Interviewer: What chemical problem does this site pose?

Designer: The target, a PPOX class F420-dependent oxidoreductase from Acrocarpospora, presents small hydrophobic patches among many charged side chains, mostly acidic. A nanobody must cover the patches while accommodating the charges. All structures and outcomes here are computed predictions, not measurements.

Interviewer: The target sequence is: MSGSQLGGEGGYVGAMEQREARERFLRARAGVLGTGGSDDGPHLVPIVFVVEGDVIAFAVDHKPKRTKDLRRLRNIARDDRVCVLVDHYEEDWTRLWWVRADGRAGVVEDAGVQEEWIGRLVERYEQYREQRPEGPVVAISVERWRGWSYQALDE

The starting nanobody is: EVQLVESGGGLVQPGGSLRLSCAASGFTISDYAMAWFRQAPGKEREGVSGIRTKDGSTYYADSVKGRFTISSDNAKNTVYLQMNSLRPEDTAVYYCARVVGSSPTFPTRLVIAYWGKGTLVTVSS

Folding the sequences together gives this model.
């Protein structure tokens, strides 16, 4: 009995087409950003985000500045390869799925571009309408949308 | 600090050619996608061409295909735009840009991390 049913690749029908993975990602309200390139190993933090085309953007400054905010920026500066995972868990395991965007991140330095992204974030999230983010904005240029869903066994 | 310095702009007659250069410092261009944008008077800045410097993959706006060629010299940390068969509608300030990451996505303004200062190209008879 294989122990890799949650999020495994290959071995069963469940891999998503890239277009479907992107569509599920777009509907999600939160995800987990993975960064590397640090002596401490992988780093994971929750983010909320917006997507335009194949670009994911999030604001770093949504609360008082912290060491954690500086760490994710330093990690990206050292190694811009990142991923963002969105998943769906429920007790009916035939309804499980996850999607992951793999790409490269950078801080948006152009003030006009940053303001465009912040505007999209404010439109999507009530908390940002109440307290507008000041940035910086990180943009992720997605190279690959991957996903898996359980339900296609024995089709 | 990241810097992008464009050069090679100038006045040229229709049908002529120019070669723009973008010298990059503060980062290694082979780790990124690089792009040229242009902005004509009274218009919005638009993408012209992009290159993924690691493998040489290129993209062109329809309006410049067959006339413009983007290239890079990774050893010199420099990106070029060869512009041939120039037309008056190519008159614009041309900007070198570093794309966020090395993604092959066609460069829109939303994916630009850094802009150069620009170099003016005027095509006039």
């Amino acid at each position: 009995m294989s122990g890799s049913q949650l999020g495994g690749e290959g071995g069963y029908v469940g891999a998503m087409e890239q277009r479907e993975a992107r569509e599920r990602f777009l509907r999600a309200r939160a995800g987990v950003l993975g960064t590397g390139g640090s002596d401490d190993g992988p780093h994971l933090v929750p983010i909320v985000f917006v997507v335009e085309g194949d670009v994911i953007a999030f604001a770093v400054d949504h609360k008082p500045k912290r060491t954690k905010d500086l760490r994710r920026l330093r990690n990206i500066a050292r190694d811009d390869r990142v991923c963002v995972l969105v998943d769906h868990y429920e007790e009916d395991w035939t309804r499980l799925w996850w999607v992951r965007a793999d790409g490269r991140a950078g801080v948006v330095e152009d003030a006009g571009v940053q303001e465009e992204w912040i505007g999209r974030l404010v439109e999507r999230y009530e908390q940002y309408r109440e307290q507008r983010p000041e940035g910086p904005v990180v943009a992720i240029s997605v190279e690959r949308w991957r996903g898996w869903s359980y339900q296609a066994l024995d089709e | 600090e990241v810097q992008l310095v464009e050069s090679g702009g100038g006045l040229v007659q229709p049908g002529g050619s120019l070669r723009l250069s973008c010298a990059a410092s503060g980062f290694t261009i082979s780790d990124y996608a690089m792009a040229w944008f242009r902005q004509a008077p009274g218009k919005e800045r638009e993408g012209v061409s992009g290159i993924r410097t690691k493998d040489g993959s290129t993209y062109y706006a329809d309006s410049v295909k067959g006339r413009f060629t983007i290239s890079s010299d990774n050893a010199k940390n420099t990106v070029y735009l060869q512009m041939n068969s120039l037309r008056p509608e190519d008159t614009a300030v041309y900007y070198c840009a570093r794309v966020v990451g090395s993604s092959p996505t066609f460069p829109t303004r939303l994916v630009i991390a850094y802009w150069g200062k620009g170099t003016l190209v005027t095509v006039s008879s």

Numbering runs sequentially along each chain, not by an antibody scheme. What does T105D do in CDR3?

Designer: Thr105 only grazes the target's Ser141 and Val142. The substitution is predicted to destabilize the complex severely, leaving no reliable pose. A carboxylate may be unwelcome near the target's Asp54.

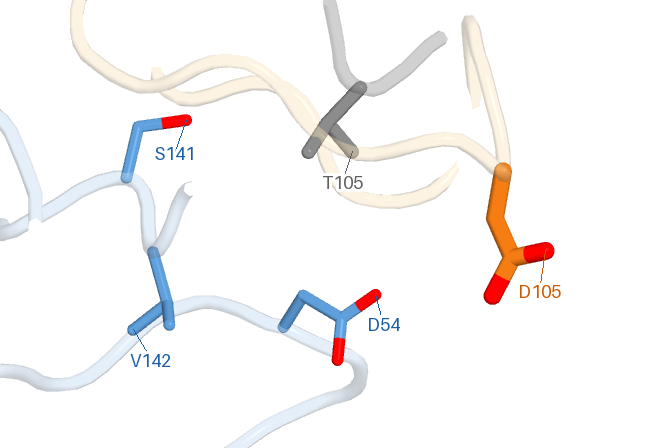
T105D laid onto the parent's pose near target Asp54, Ser141 and Val142, with the old side chain gray, the new orange and target residues blue. Throughout, dashed lines are the polar contacts of just the one model drawn; the description keeps to bonds found in a majority of the models.

Interviewer: And A113S?

Designer: Ala113 makes a backbone-to-backbone hydrogen bond with the target's Glu109. The calculation favors serine, so this candidate becomes the parent. The bond now goes to target Asp110, suggesting that a small polar residue suits this acidic loop.

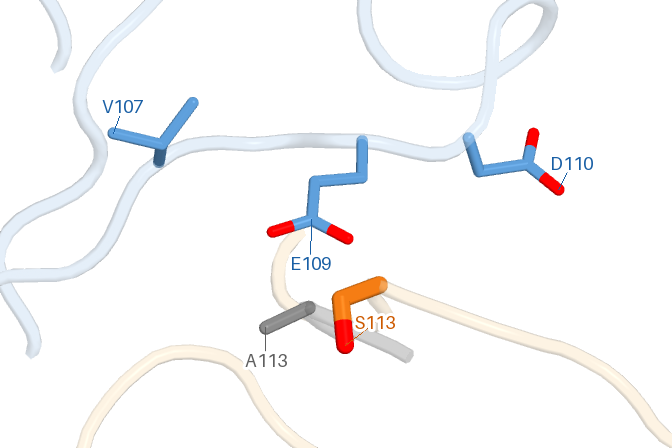
A113S beside target Val107, Glu109 and Asp110.

Interviewer: What about G101P/L110P/S113M?

Designer: Gly101 brushes target Asp80, Ala105 and Gly106, and Ser113 has that backbone bond. Leu110 rests against target Glu52, Glu116 and Trp117, with a backbone hydrogen bond to the tryptophan. The combination is strongly disfavored and has no dependable pose. Prolines could distort CDR3, but no single substitution can be blamed.

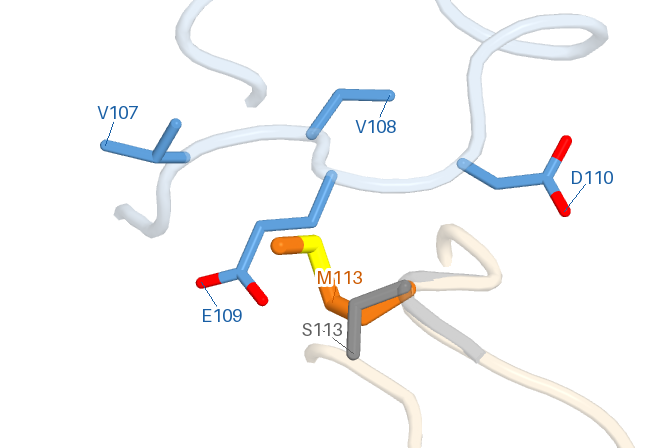
S113M laid onto the parent's pose near target Val107 through Asp110.

Interviewer: How does Y114V fare?

Designer: Tyr114 initially lay against the target's Glu109 but has no consistent contact in this parent. Valine is predicted to be very harmful, with no trustworthy pose. The contacts don't explain why.

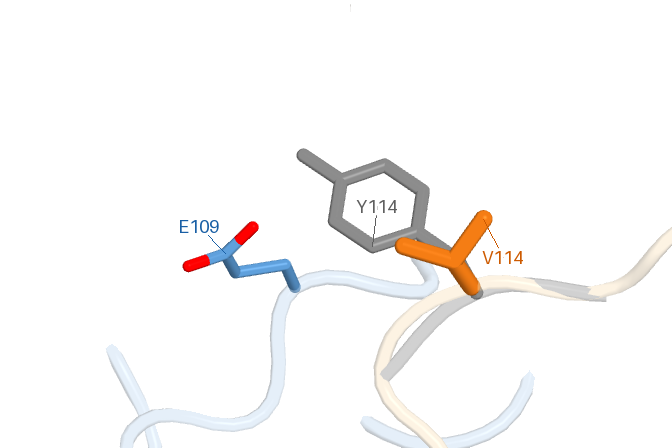
Y114V laid onto the parent's pose near target Glu109.

Interviewer: And Y114R, with acids nearby?

Designer: Replacing the same tyrosine with arginine is also heavily disfavored, and the pose is again uncertain. Opposite charge alone seems insufficient here.

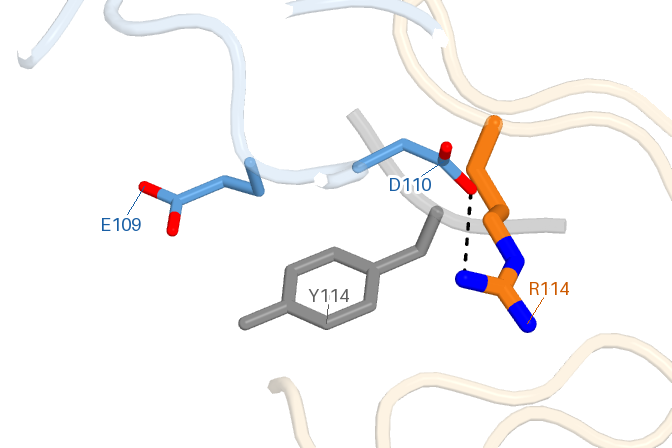
Y114R near target Glu109 and Asp110.

Interviewer: What happens with R52K/S103D/S113P?

Designer: Arg52, in CDR2, sits near the target's like-charged Arg104. Ser103 skims that arginine and target Ser141, while Ser113 bonds to target Asp110. The candidate is predicted to destabilize the complex greatly, and no clear pose emerges. Proline lacks a backbone NH to donate, though the other substitutions may matter too.

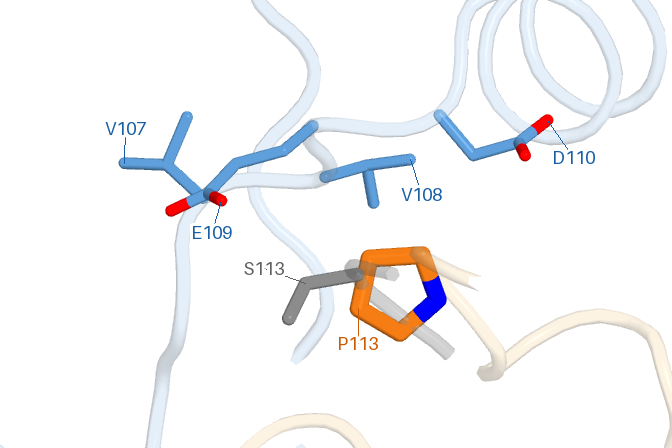
S113P near target Val107 through Asp110.

Interviewer: Take P107L/T108N/V111A.

Designer: Pro107 has no lasting target contact, Thr108 grazes target Val55, and Val111 packs against it. The set is predicted to be helpful and is carried forward. Asn108 hydrogen-bonds to the backbone of target Glu52 and packs against Val55, while Ala111 touches it only lightly and Leu107 stays clear. Binder Arg52 gains a salt bridge to target Glu143, although Ser102 loses a hydrogen bond to target Asp80 and Arg109 nears the target's Arg120. The new polar links plausibly outweigh those costs, but the credit is shared.

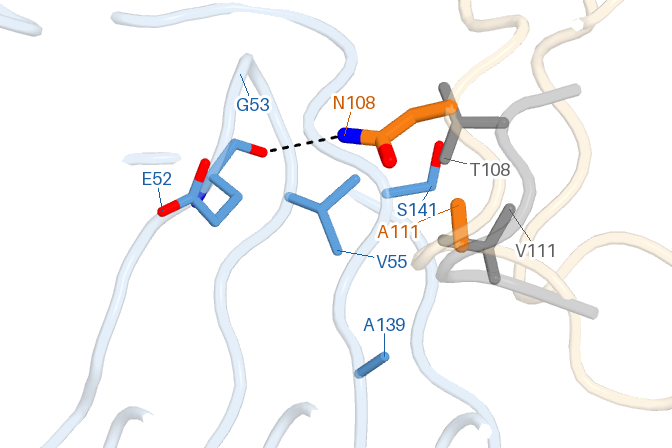
T108N/V111A near target Glu52, Gly53 and Val55.

Interviewer: What does V99M do?

Designer: Val99 makes no regular contact with the target. Methionine is predicted to be harmless but no real gain, so the parent stays. It makes no steady contact either, though binder Ser102 and Ser103 gain hydrogen bonds to target Asp80 and Glu143. Extra bonds need not improve a prediction.

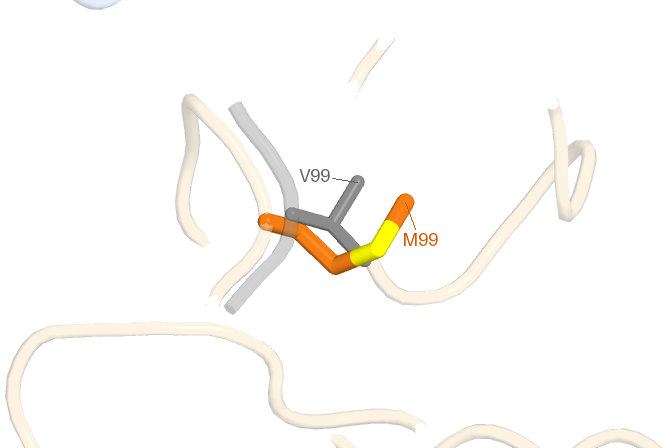
V99M, with no target residue close enough to draw.

Interviewer: And L110I?

Designer: Leu110 still lies against target Glu52, Glu116 and Trp117. Its isomer is sharply disfavored, yielding no credible pose. Shape probably matters beyond hydrophobicity, since isoleucine branches closer to the backbone.

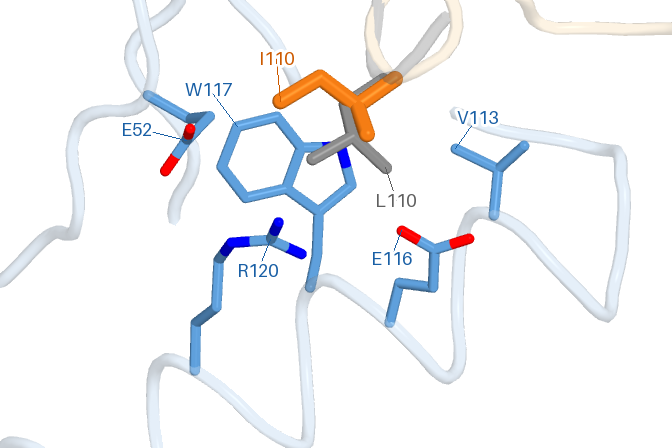
L110I among target Glu52, Val113, Glu116, Trp117 and Arg120.

Interviewer: What about V99M/I112V?

Designer: Val99 remains off the target, and Ile112 brushes target Val108 and Val113. This pair is predicted to stabilize the complex and becomes the parent. Both positions keep their contact patterns, but binder Ser113 gains a hydrogen bond to the backbone of target Val107. Since V99M alone was neutral, the smaller Val112 probably helps the loop settle, perhaps together with Met99.

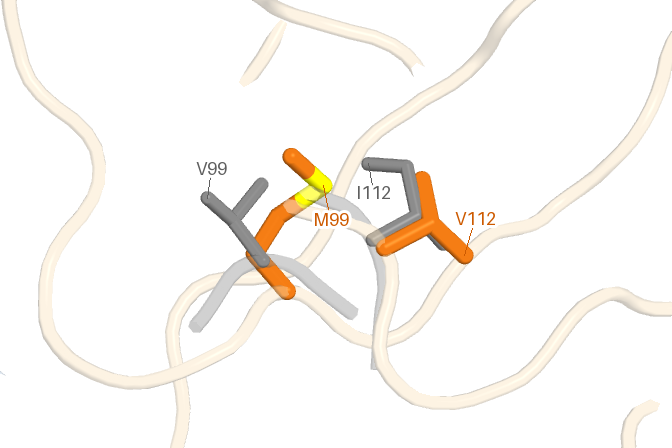
V99M/I112V, with no target residue close enough to draw.

Interviewer: How about K54R in CDR2?

Designer: Lys54 began near the target's Arg104 but now has no steady partner. The calculation is indifferent, and lysine stays. Arginine keeps the charge and also finds no partner, which may be why.

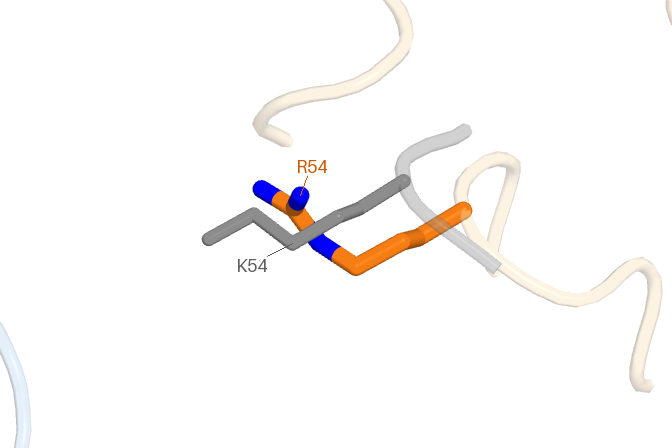
K54R, with no target residue close enough to draw.

Interviewer: What comes of F106G/Y114N?

Designer: Phe106 has no persistent target contact, and Tyr114 now skims target Glu109 and Asp110. The calculation favors the pair, making it the parent. Asn114 hydrogen-bonds to Glu109, while Gly106 stays clear of the target. Binder Val100 gains packing on target Val108, and Ser102 and Ser103 bond to target Asp80 and Glu143. A short amide may fit where valine and arginine did not, but those had a different parent, and glycine's flexibility could contribute.

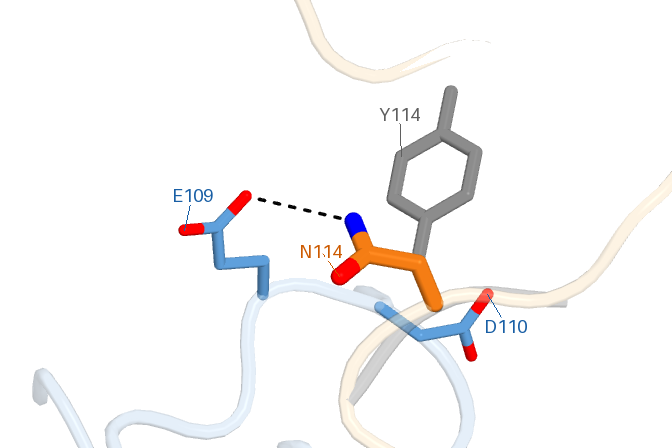
Y114N beside target Glu109 and Asp110.

Interviewer: And G101N/G106D/N108T?

Designer: Gly101 lightly touches target Asp80 and Arg104 through Gly106. Binder Gly106 is free, and Asn108 holds target Glu52 and Val55. The candidate is predicted to be harmful. Asn101 hydrogen-bonds to target Ser141 and the Arg104 backbone, and binder Thr105 gains contacts with target Val142 and Glu143. However, Thr108 loses the Glu52 bond, Asp106 approaches target Asp54, and binder Arg52 and Ser103 release Glu143. Repulsion and lost bonds probably outweigh the gains.

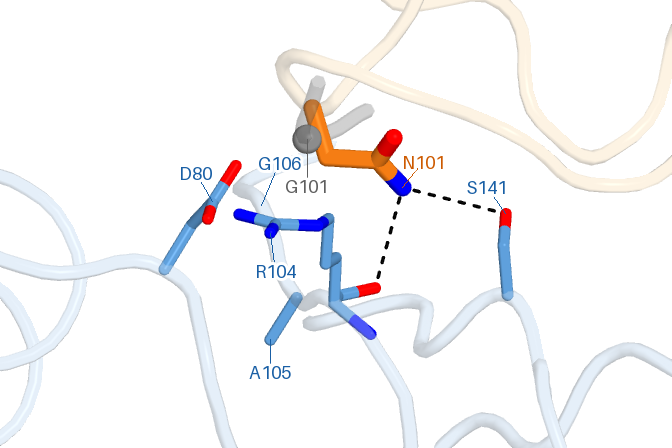
G101N near target Asp80, Arg104 and Ser141.

Interviewer: What about L110F/A111M?

Designer: Leu110 sits against target Glu52, Glu116 and Trp117, and Ala111 against target Val55. A large destabilization of the complex is predicted. Phe110 keeps leucine's contacts and adds target Arg120, while Met111 additionally reaches target Ile140 and Ser141. Yet binder Arg52 and Ser103 lose Glu143, suggesting that the added bulk displaces the binder.

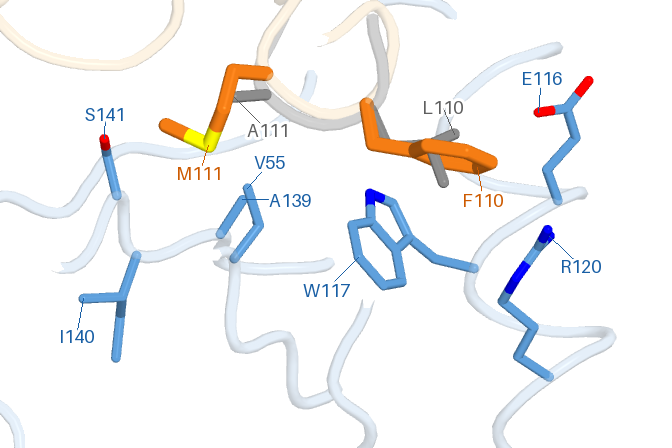
L110F/A111M near target Val55, Trp117, Arg120 and Ile140.

Interviewer: And G101P/R109Y?

Designer: Gly101 grazes the target around Asp80 and Arg104. Arg109 forms a salt bridge with target Glu116, though near target Arg120. The pair is strongly disfavored. Pro101 packs against Asp80 and Arg104, and Tyr109 packs against and hydrogen-bonds to Glu116. The salt bridge disappears, as do binder Ser102's bonds to Asp80 and Val100's packing on target Val108. A stiffer loop, the lost charge or both could be responsible.

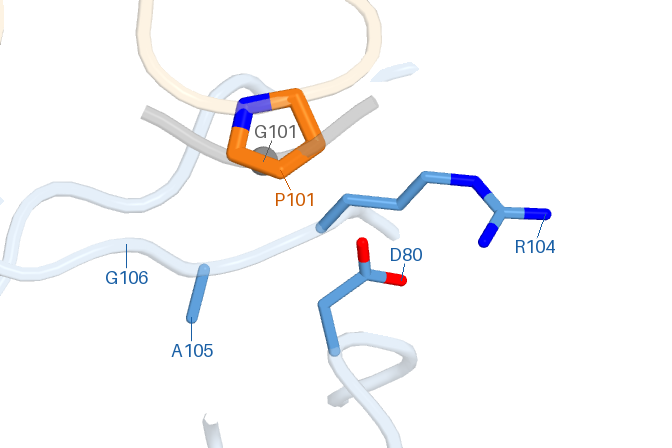
G101P near target Asp80 and Arg104.

Interviewer: Which design is best overall?

Designer: The one carrying V99M/F106G/P107L/T108N/V111A/I112V/A113S/Y114N. It is predicted to bind far better than the start, with a confidently modelled interface.

Its sequence is: EVQLVESGGGLVQPGGSLRLSCAASGFTISDYAMAWFRQAPGKEREGVSGIRTKDGSTYYADSVKGRFTISSDNAKNTVYLQMNSLRPEDTAVYYCARMVGSSPTGLNRLAVSNWGKGTLVTVSS

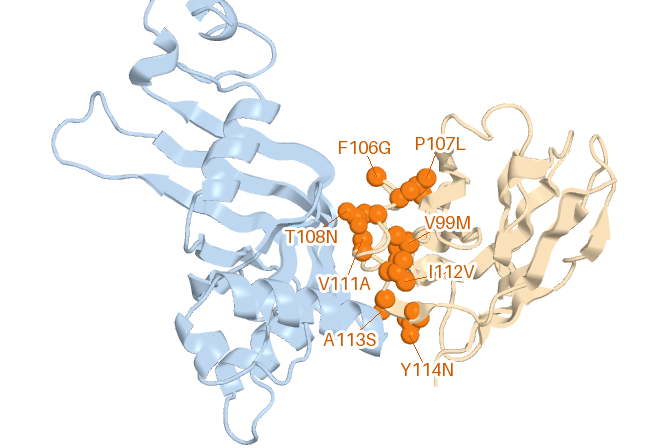
The final complex, with the target pale blue, the binder pale orange and side chains differing from the start as orange spheres.

Interviewer: So what does this target want from a binder?

Designer: The predictions favor a CDR3 with closely fitted hydrophobic groups: Leu110 against target Trp117, Val100 over target Gly106, Val108 and Ala139, and a small Ala111 on target Val55. Framework Trp115 adds packing on target Asp110.

Around these, they favor short polar side chains: Ser102 for target Asp80 and Arg104, Ser103 for target Glu143, Asn108 for the target's Glu52 backbone, and Ser113 and Asn114 for the loop around target Glu109. Binder Arg52, Arg98 and Arg109 pair with target Glu143, Glu109 and Glu116, respectively.

The predictions argue against aspartate at binder position 105, isoleucine at 110, and valine or arginine at 114. With less certainty, because these came in combinations, they also discourage aspartate at 103 or 106, proline at 101, 110 or 113, and extra bulk at 110 and 111.